# Editing a nanobody against an Mrr domain protein

The target is a bacterial restriction endonuclease type IV Mrr domain-containing protein, possibly one domain of it: MPEVHSWKIYEDAARQVLVDIRQLLGLSSVEGKQNSNGKSGTTWELDAKAWREGSDGFLVIEVRRRTSGGLKQEDIAAIAYRILDVGASGGVVVSPLPLQKGAKIVAATADIAHVLLSPESTTESYLAEFMGRRFLGATVVETVNATDTCDAEVFGAKSNGV

Starting nanobody (both chains are numbered sequentially): QVQLVESGGGLVQAGGSLRLSCAASGITVSDFAMAWYRQDPGKQRALVARISIAGIIDYDDSVKGRFTISRDNAKNTVHLQMNSLKPEDTAVYYCNADTVALFLRYWGQGTQVTVSS

Backbone model:
């Protein structure tokens, strides 16, 4: 019973964050938990479904409250197959810990965004943190593509033994 | 600076062929889902063909068997081979680069395709 309550509160917070930032993400709507038929002939229960603006299809949204470790490659691969099977354009996975290395690679290939959401955070703090990562990501991509720019992150992080 | 530059549009007779090309700079096409959209006057852009990051291809039903999307990672280009063209294929065609993972989307300027009967 306590696990069911914690899981539902986390899922509701994740959905609300996506609703709150949907315009910044190019989403026209975010729908709650629902079943979707797969091309395989099975049915999938999606934690949420987000429609993209401009008839660009929809995204599968999966919430995984796992606090014992980051999501593994196999966890993301299962979501990737689900995206394919329901005919989605991509997906969003919401979880409280960073993805493991293999999971990051599969997420990139399957076009899955990872939203890192701590169980103790508020919706407002998630929005601020998510917007910060999105701006930094876009800035870094533009900076690297401009070919004239170096930043301290590129010089510093790789020189230390990992 | 990200740019998608389309070419290969123009006027063609019904039953003819065109090959649209999209040259990308500032991004690597293999990191994005690449697509061609069309826009009819007064309507929203509609998907024609898409190739995912993983290389999975999807077509609108109206063009299946006539159009072929391809991606050349070495040249950083995407193409749309348009065969058996019909007057209803007349539209402005846009190259699109899209990744959900960063919620980034880029568009080309569009190229006019006109199919005369």

Every structure and binding effect described here is computed, not measured.

## 1. p.Arg105Gln

Binder Arg105, in CDR3, forms a salt bridge with target Asp56 but lies near the like-charged target Arg52. The variant is thought to leave the binder better able to bind, and becomes the working design.

Glutamine only grazes target Arg52 and Glu53. The pose shifts, bringing framework Tyr37, Gln44 and Arg45 against target Ser55. Relief of repulsion and this new packing probably outweigh the lost bridge.

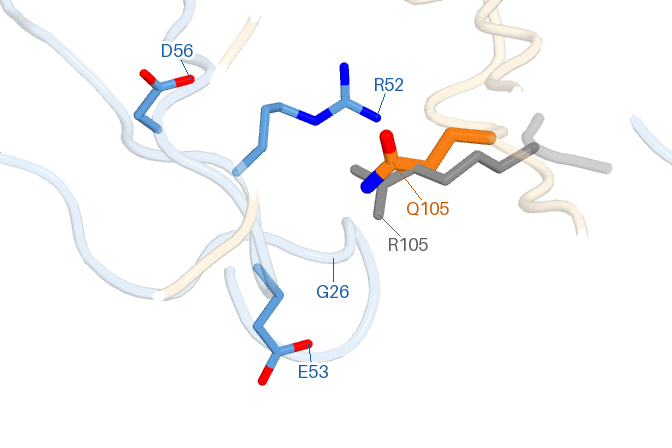
p.Arg105Gln near target Arg52, Glu53 and Asp56, with the old side chain gray, the new one orange and target residues blue. Here and below, any dashes link polar atoms that lie close in one sampled model; the discussion ignores those that don't recur across predictions.

## 2. p.Asp98His and p.Leu102Ile

In CDR3, Asp98 pairs with target Arg52 and sits near the like-charged target Asp111, while Leu102 packs against target Gly137 and Val141. Predicted affinity falls sharply relative to the working design.

No reliable pose emerges. Losing the negative charge is a plausible cause, though the edits are not separated.

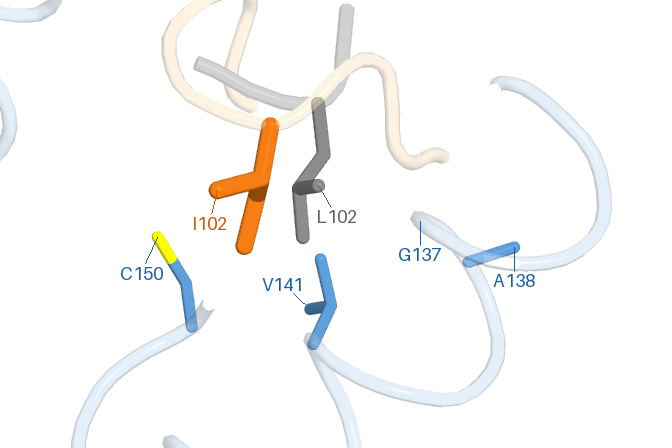
p.Leu102Ile beside target Gly137 and Val141.

## 3. p.Thr99Val and p.Val100Ala

In CDR3, Thr99 brushes target Asp111. Val100 packs against target Leu59 and Asp111, hydrogen-bonding to the latter through its backbone. Modelled affinity turns out higher, and both edits are carried forward.

Val99 remains marginal. Ala100 keeps the backbone bond and rests on target Ser89, while binder Ala101 gains packing on target Asp111, Ile112 and Ala113. Less bulk may let the loop settle closer, but neither edit can be credited alone.

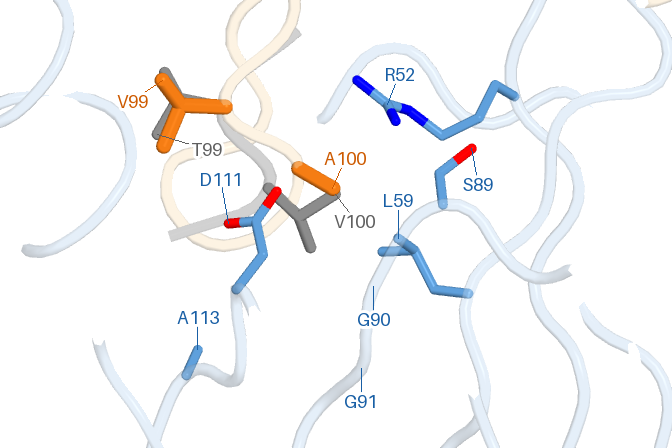
p.Thr99Val and p.Val100Ala near target Leu59, Ser89 and Asp111.

## 4. p.Asp58Asn and p.Gln105Asn

Asp58, in CDR2, forms a salt bridge with target Lys39, and Gln105 lightly touches target Arg52 and Glu53. This candidate is thought to bind far less well.

Its placement is uncertain, so the lost charge and the shortened amide both remain suspects.

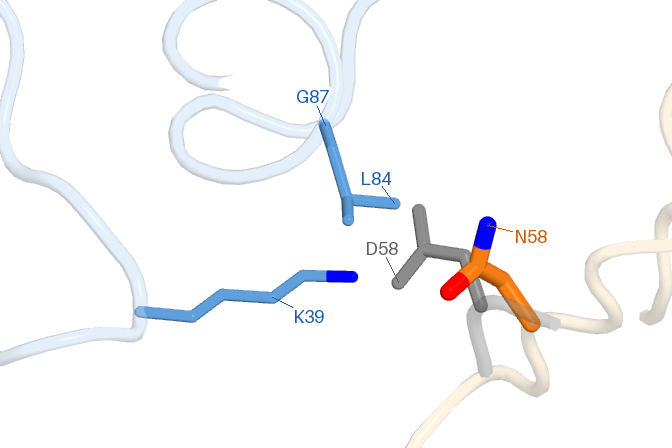
p.Asp58Asn near target Lys39 and Leu84.

## 5. p.Ala101Tyr and p.Tyr106Met

Ala101 lies against target Asp111, Ile112 and Ala113, with a backbone bond to Asp111. Tyr106, also in CDR3, has no consistent contact. Computed affinity drops steeply.

The complex has no dependable model. A tyrosine ring may not fit where alanine sits so closely.

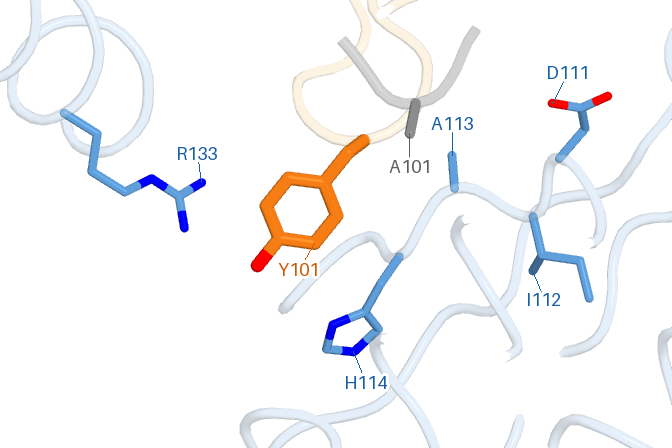
p.Ala101Tyr beside target Asp111, Ile112 and Ala113.

## 6. p.Ser52Thr and p.Leu102Glu

Binder Ser52, in CDR2, makes no lasting contact, and Leu102 rests on target Gly137. Predicted affinity turns out higher, and both edits join the working design.

Thr52 grazes target Leu84, while Glu102 has no stable partner. In the shifted pose, binder Phe103 packs against target Ala113 and Gln105 against target Arg52, and Asp98 is no longer close to target Asp111. The benefit seems to come indirectly, through this repositioning.

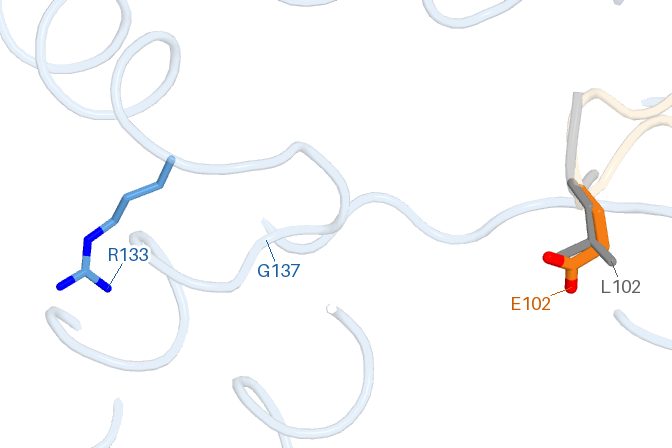
p.Leu102Glu near target Arg133 and Gly137.

## 7. p.Asp98Ser

Binder Asp98 holds its salt bridge with target Arg52. The variant is expected to be much less able to bind.

No convincing pose is found. Because this edit stands alone, it is good evidence that the charge pair anchors the interface: short, neutral serine cannot reproduce it.

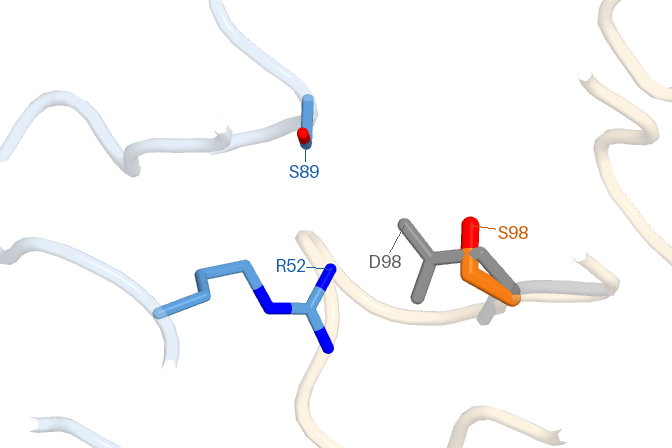
p.Asp98Ser, laid onto the earlier pose, near target Arg52 and Ser89.

## 8. p.Arg50Glu and p.Asp98Trp

Arg50, in CDR2, hydrogen-bonds to target Ser89 and the backbone of target Ala88. Asp98 pairs with target Arg52. Modelled affinity falls a long way.

Glu50 scarcely reaches Ser89. Trp98 packs against target Arg52, Leu59 and Ser89 and bonds to the Ser89 backbone, but the pose moves and binder Ala101 loses its packing. The new contacts apparently cannot replace the old.

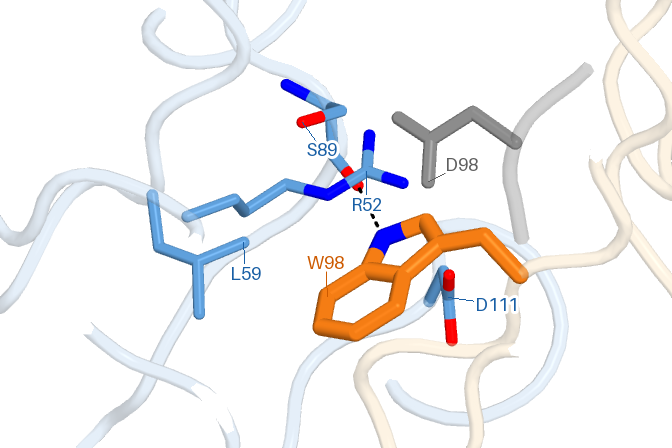
p.Asp98Trp among target Arg52, Leu59 and Ser89.

## 9. p.Asp58Glu

Binder Asp58 is paired with target Lys39. Computed affinity comes out essentially unchanged, and the working design keeps aspartate.

The longer glutamate only skims target Lys39 and Leu84, and in a shifted pose binder Glu102 gains a backbone bond to target Arg134. The salt bridge is either dispensable or compensated for.

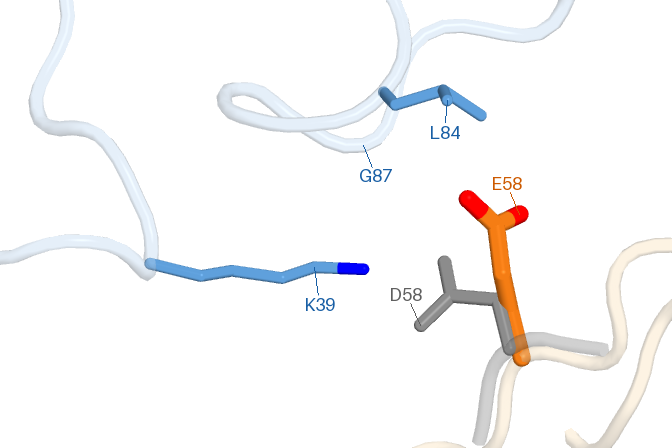
p.Asp58Glu near target Lys39 and Leu84.

## 10. p.Arg50Trp and p.Gln105Asn

Arg50 bonds to target Ala88 and Ser89, and Gln105 leans on target Arg52. This candidate is thought to be a far weaker binder.

Trp50 finds no steady partner, Asn105 hardly reaches Arg52, and the changed pose returns binder Asp98 toward target Asp111. Lost hydrogen bonds and renewed repulsion could both contribute.

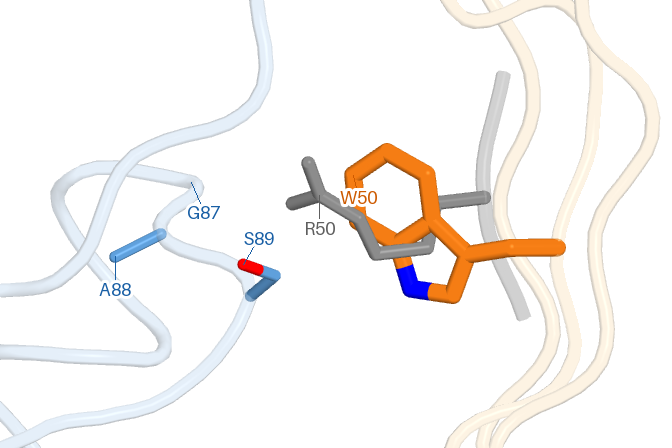
p.Arg50Trp beside target Ala88 and Ser89.

## 11. p.Phe103Leu and p.Leu104Ala

In CDR3, Phe103 packs into a hydrophobic patch of target Leu25, Leu59, Val92 and Ala113. Leu104 brushes target Arg52. Predicted affinity falls markedly.

Leu103 retains only Leu25, while Ala104 still brushes Arg52. The pose shifts and binder Ala101 loses some packing. Leucine probably cannot fill the patch as the ring does.

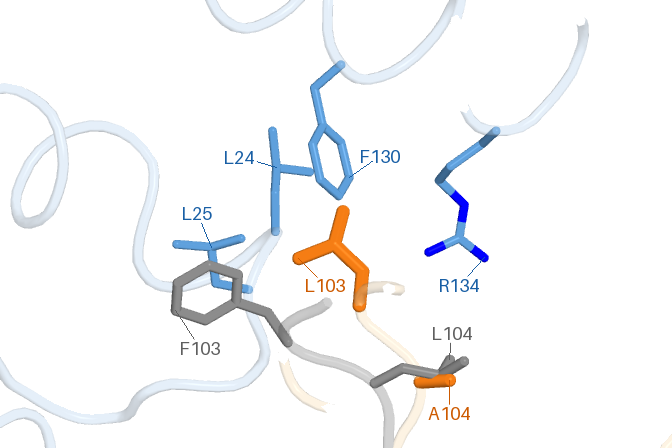
p.Phe103Leu and p.Leu104Ala near target Leu25 and Phe130, with the old binder laid onto the new pose.

## 12. p.Val99Ser and p.Gln105Gly

Val99 lightly touches target Asp111, and Gln105 packs against target Arg52. Modelled affinity turns out lower.

Ser99 grazes both target residues, and Gly105 loses contact. Binder Arg50 gives up its bond to target Ala88, and Ala101 packs less fully. Glycine's missing side chain and added flexibility may loosen the loop.

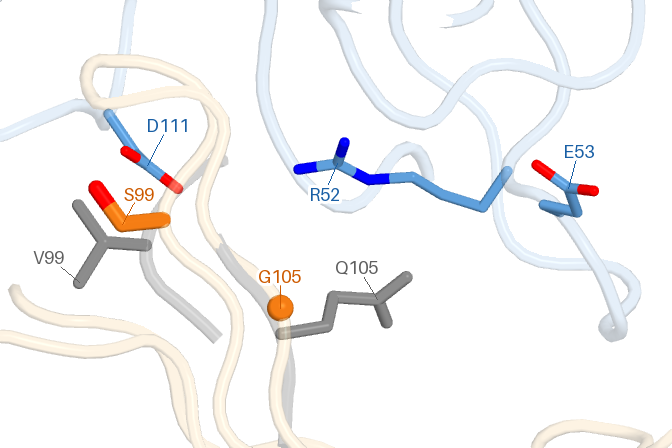
p.Val99Ser and p.Gln105Gly near target Arg52 and Asp111.

## 13. p.Phe103Tyr and p.Leu104Trp

Phe103 occupies the target's hydrophobic patch, and Leu104 sits at the edge of target Arg52. The binder is expected to become much less able to bind.

No trustworthy pose results. A hydroxyl in a nonpolar pocket or the bulk of tryptophan could be responsible.

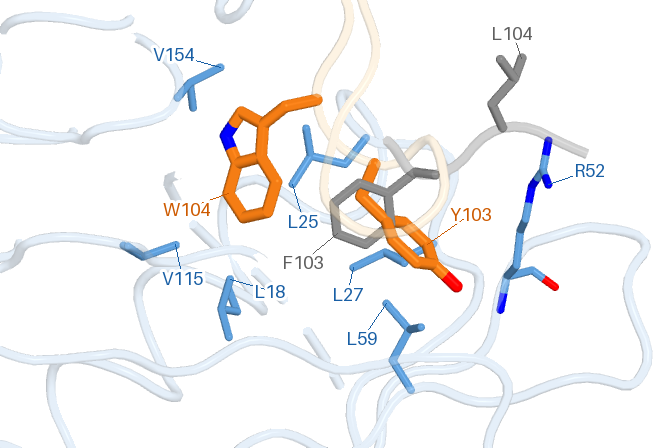
p.Phe103Tyr and p.Leu104Trp near target Leu25, Arg52 and Leu59.

## 14. p.Arg50Glu and p.Gln105Leu

Arg50 donates hydrogen bonds to target Ala88 and Ser89, while Gln105 rests against target Arg52. Computed affinity drops heavily.

The binder cannot be placed with confidence. Glutamate cannot donate a bond to a backbone carbonyl, which offers an explanation, although leucine may contribute.

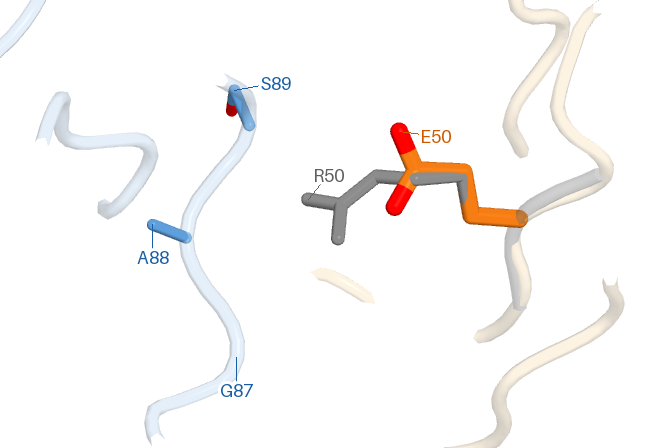
p.Arg50Glu, laid onto the earlier pose, near target Ala88 and Ser89.

## 15. p.Arg50Lys and p.Ala100Gln

Arg50 engages target Ala88 and Ser89. Ala100 packs on that serine and bonds through its backbone to target Asp111. Predicted affinity turns out far lower.

Lys50 only grazes Ser89. Gln100 keeps the backbone bond, bonds to target Arg52 and packs on target Leu59, but the pose shifts and binder Leu47, Ile53 and Ile56 lose contacts. Positive charge alone may not suffice at position 50, or glutamine may be too large.

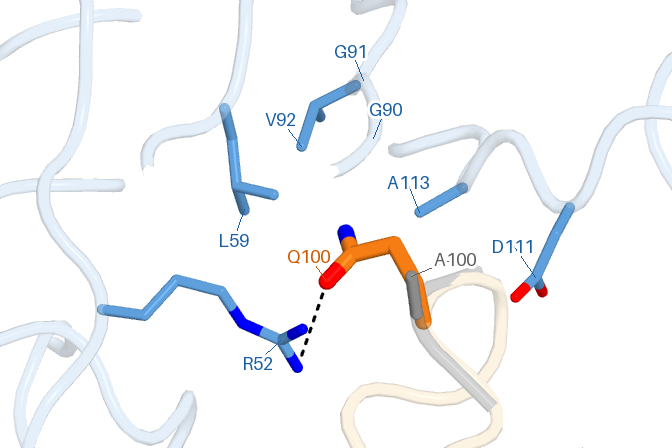
p.Ala100Gln near target Arg52, Leu59 and Asp111, with the old binder laid onto the new pose.

## 16. p.Ile53Ser and p.Val99Ala

Ile53, in CDR2, packs against target Asp111, which Val99 brushes. The variant is thought to bind about as well, and neither edit is kept.

Ser53 loses contact and Ala99 stays peripheral, suggesting that neither original side chain contributes much.

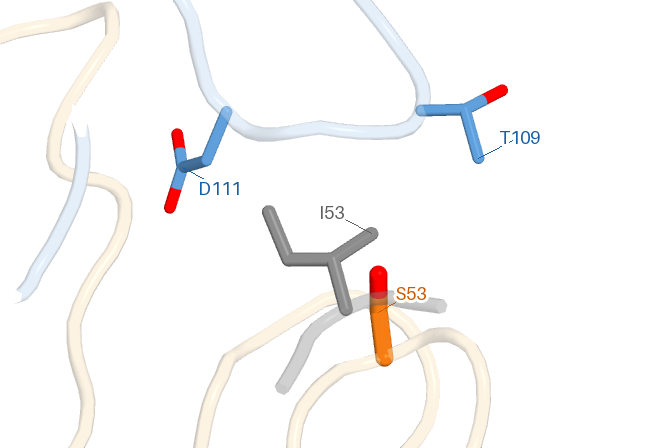
p.Ile53Ser near target Thr109 and Asp111.

## 17. p.Arg50Leu and p.Ala101His

Arg50 bonds to target Ala88 and Ser89, and Ala101 nestles against target Asp111 through Ala113. Modelled affinity falls substantially.

The pose moves, and neither new residue keeps a steady contact. Leucine's side chain cannot hydrogen-bond, and histidine is probably too bulky.

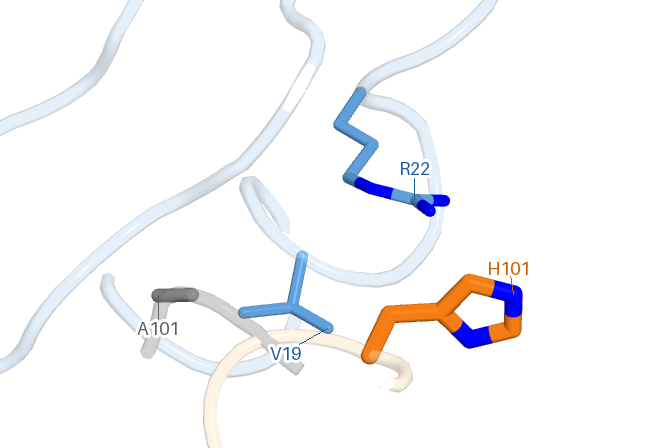
p.Ala101His near target Val19 and Arg22, with the old binder laid onto the new pose.

## What this target wants from a binder

Candidate 6 is the best overall, carrying p.Ser52Thr, p.Thr99Val, p.Val100Ala, p.Leu102Glu and p.Arg105Gln. It has a confidently modelled interface and is predicted to bind far better than the starting nanobody.

Final sequence: QVQLVESGGGLVQAGGSLRLSCAASGITVSDFAMAWYRQDPGKQRALVARITIAGIIDYDDSVKGRFTISRDNAKNTVHLQMNSLKPEDTAVYYCNADVAAEFLQYWGQGTQVTVSS

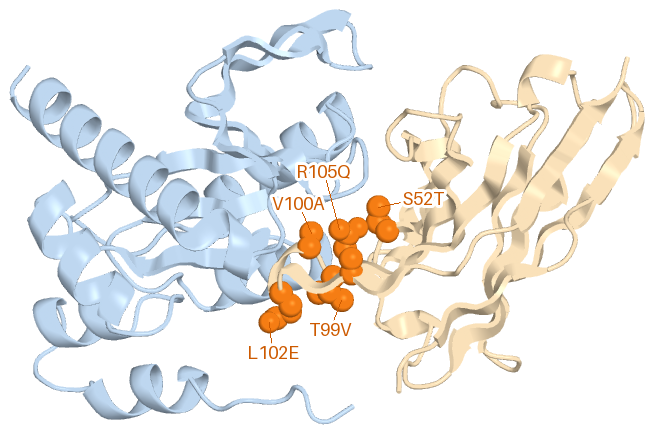
The final complex, with the target pale blue, the binder pale orange and side chains that differ from the start as orange spheres.

The predictions most clearly favor aspartate at binder position 98, facing target Arg52, and neutral glutamine over arginine at 105. On evidence from paired edits, they also favor Arg50 for bonding to target Ala88 and Ser89, small residues at 100 and 101 whose backbones reach target Asp111, and phenylalanine at 103 for the patch of target Leu25, Leu59, Val92 and Ala113. Framework contacts with target Ser55 and Asp56 complete the interface.

Binder positions 53, 99 and 102 appear more forgiving, and 58 accepts either acidic residue. The predictions argue against removing the charge at 98, replacing Arg50 or Phe103, adding bulk at 100 or 101, and placing a positive charge beside target Arg52.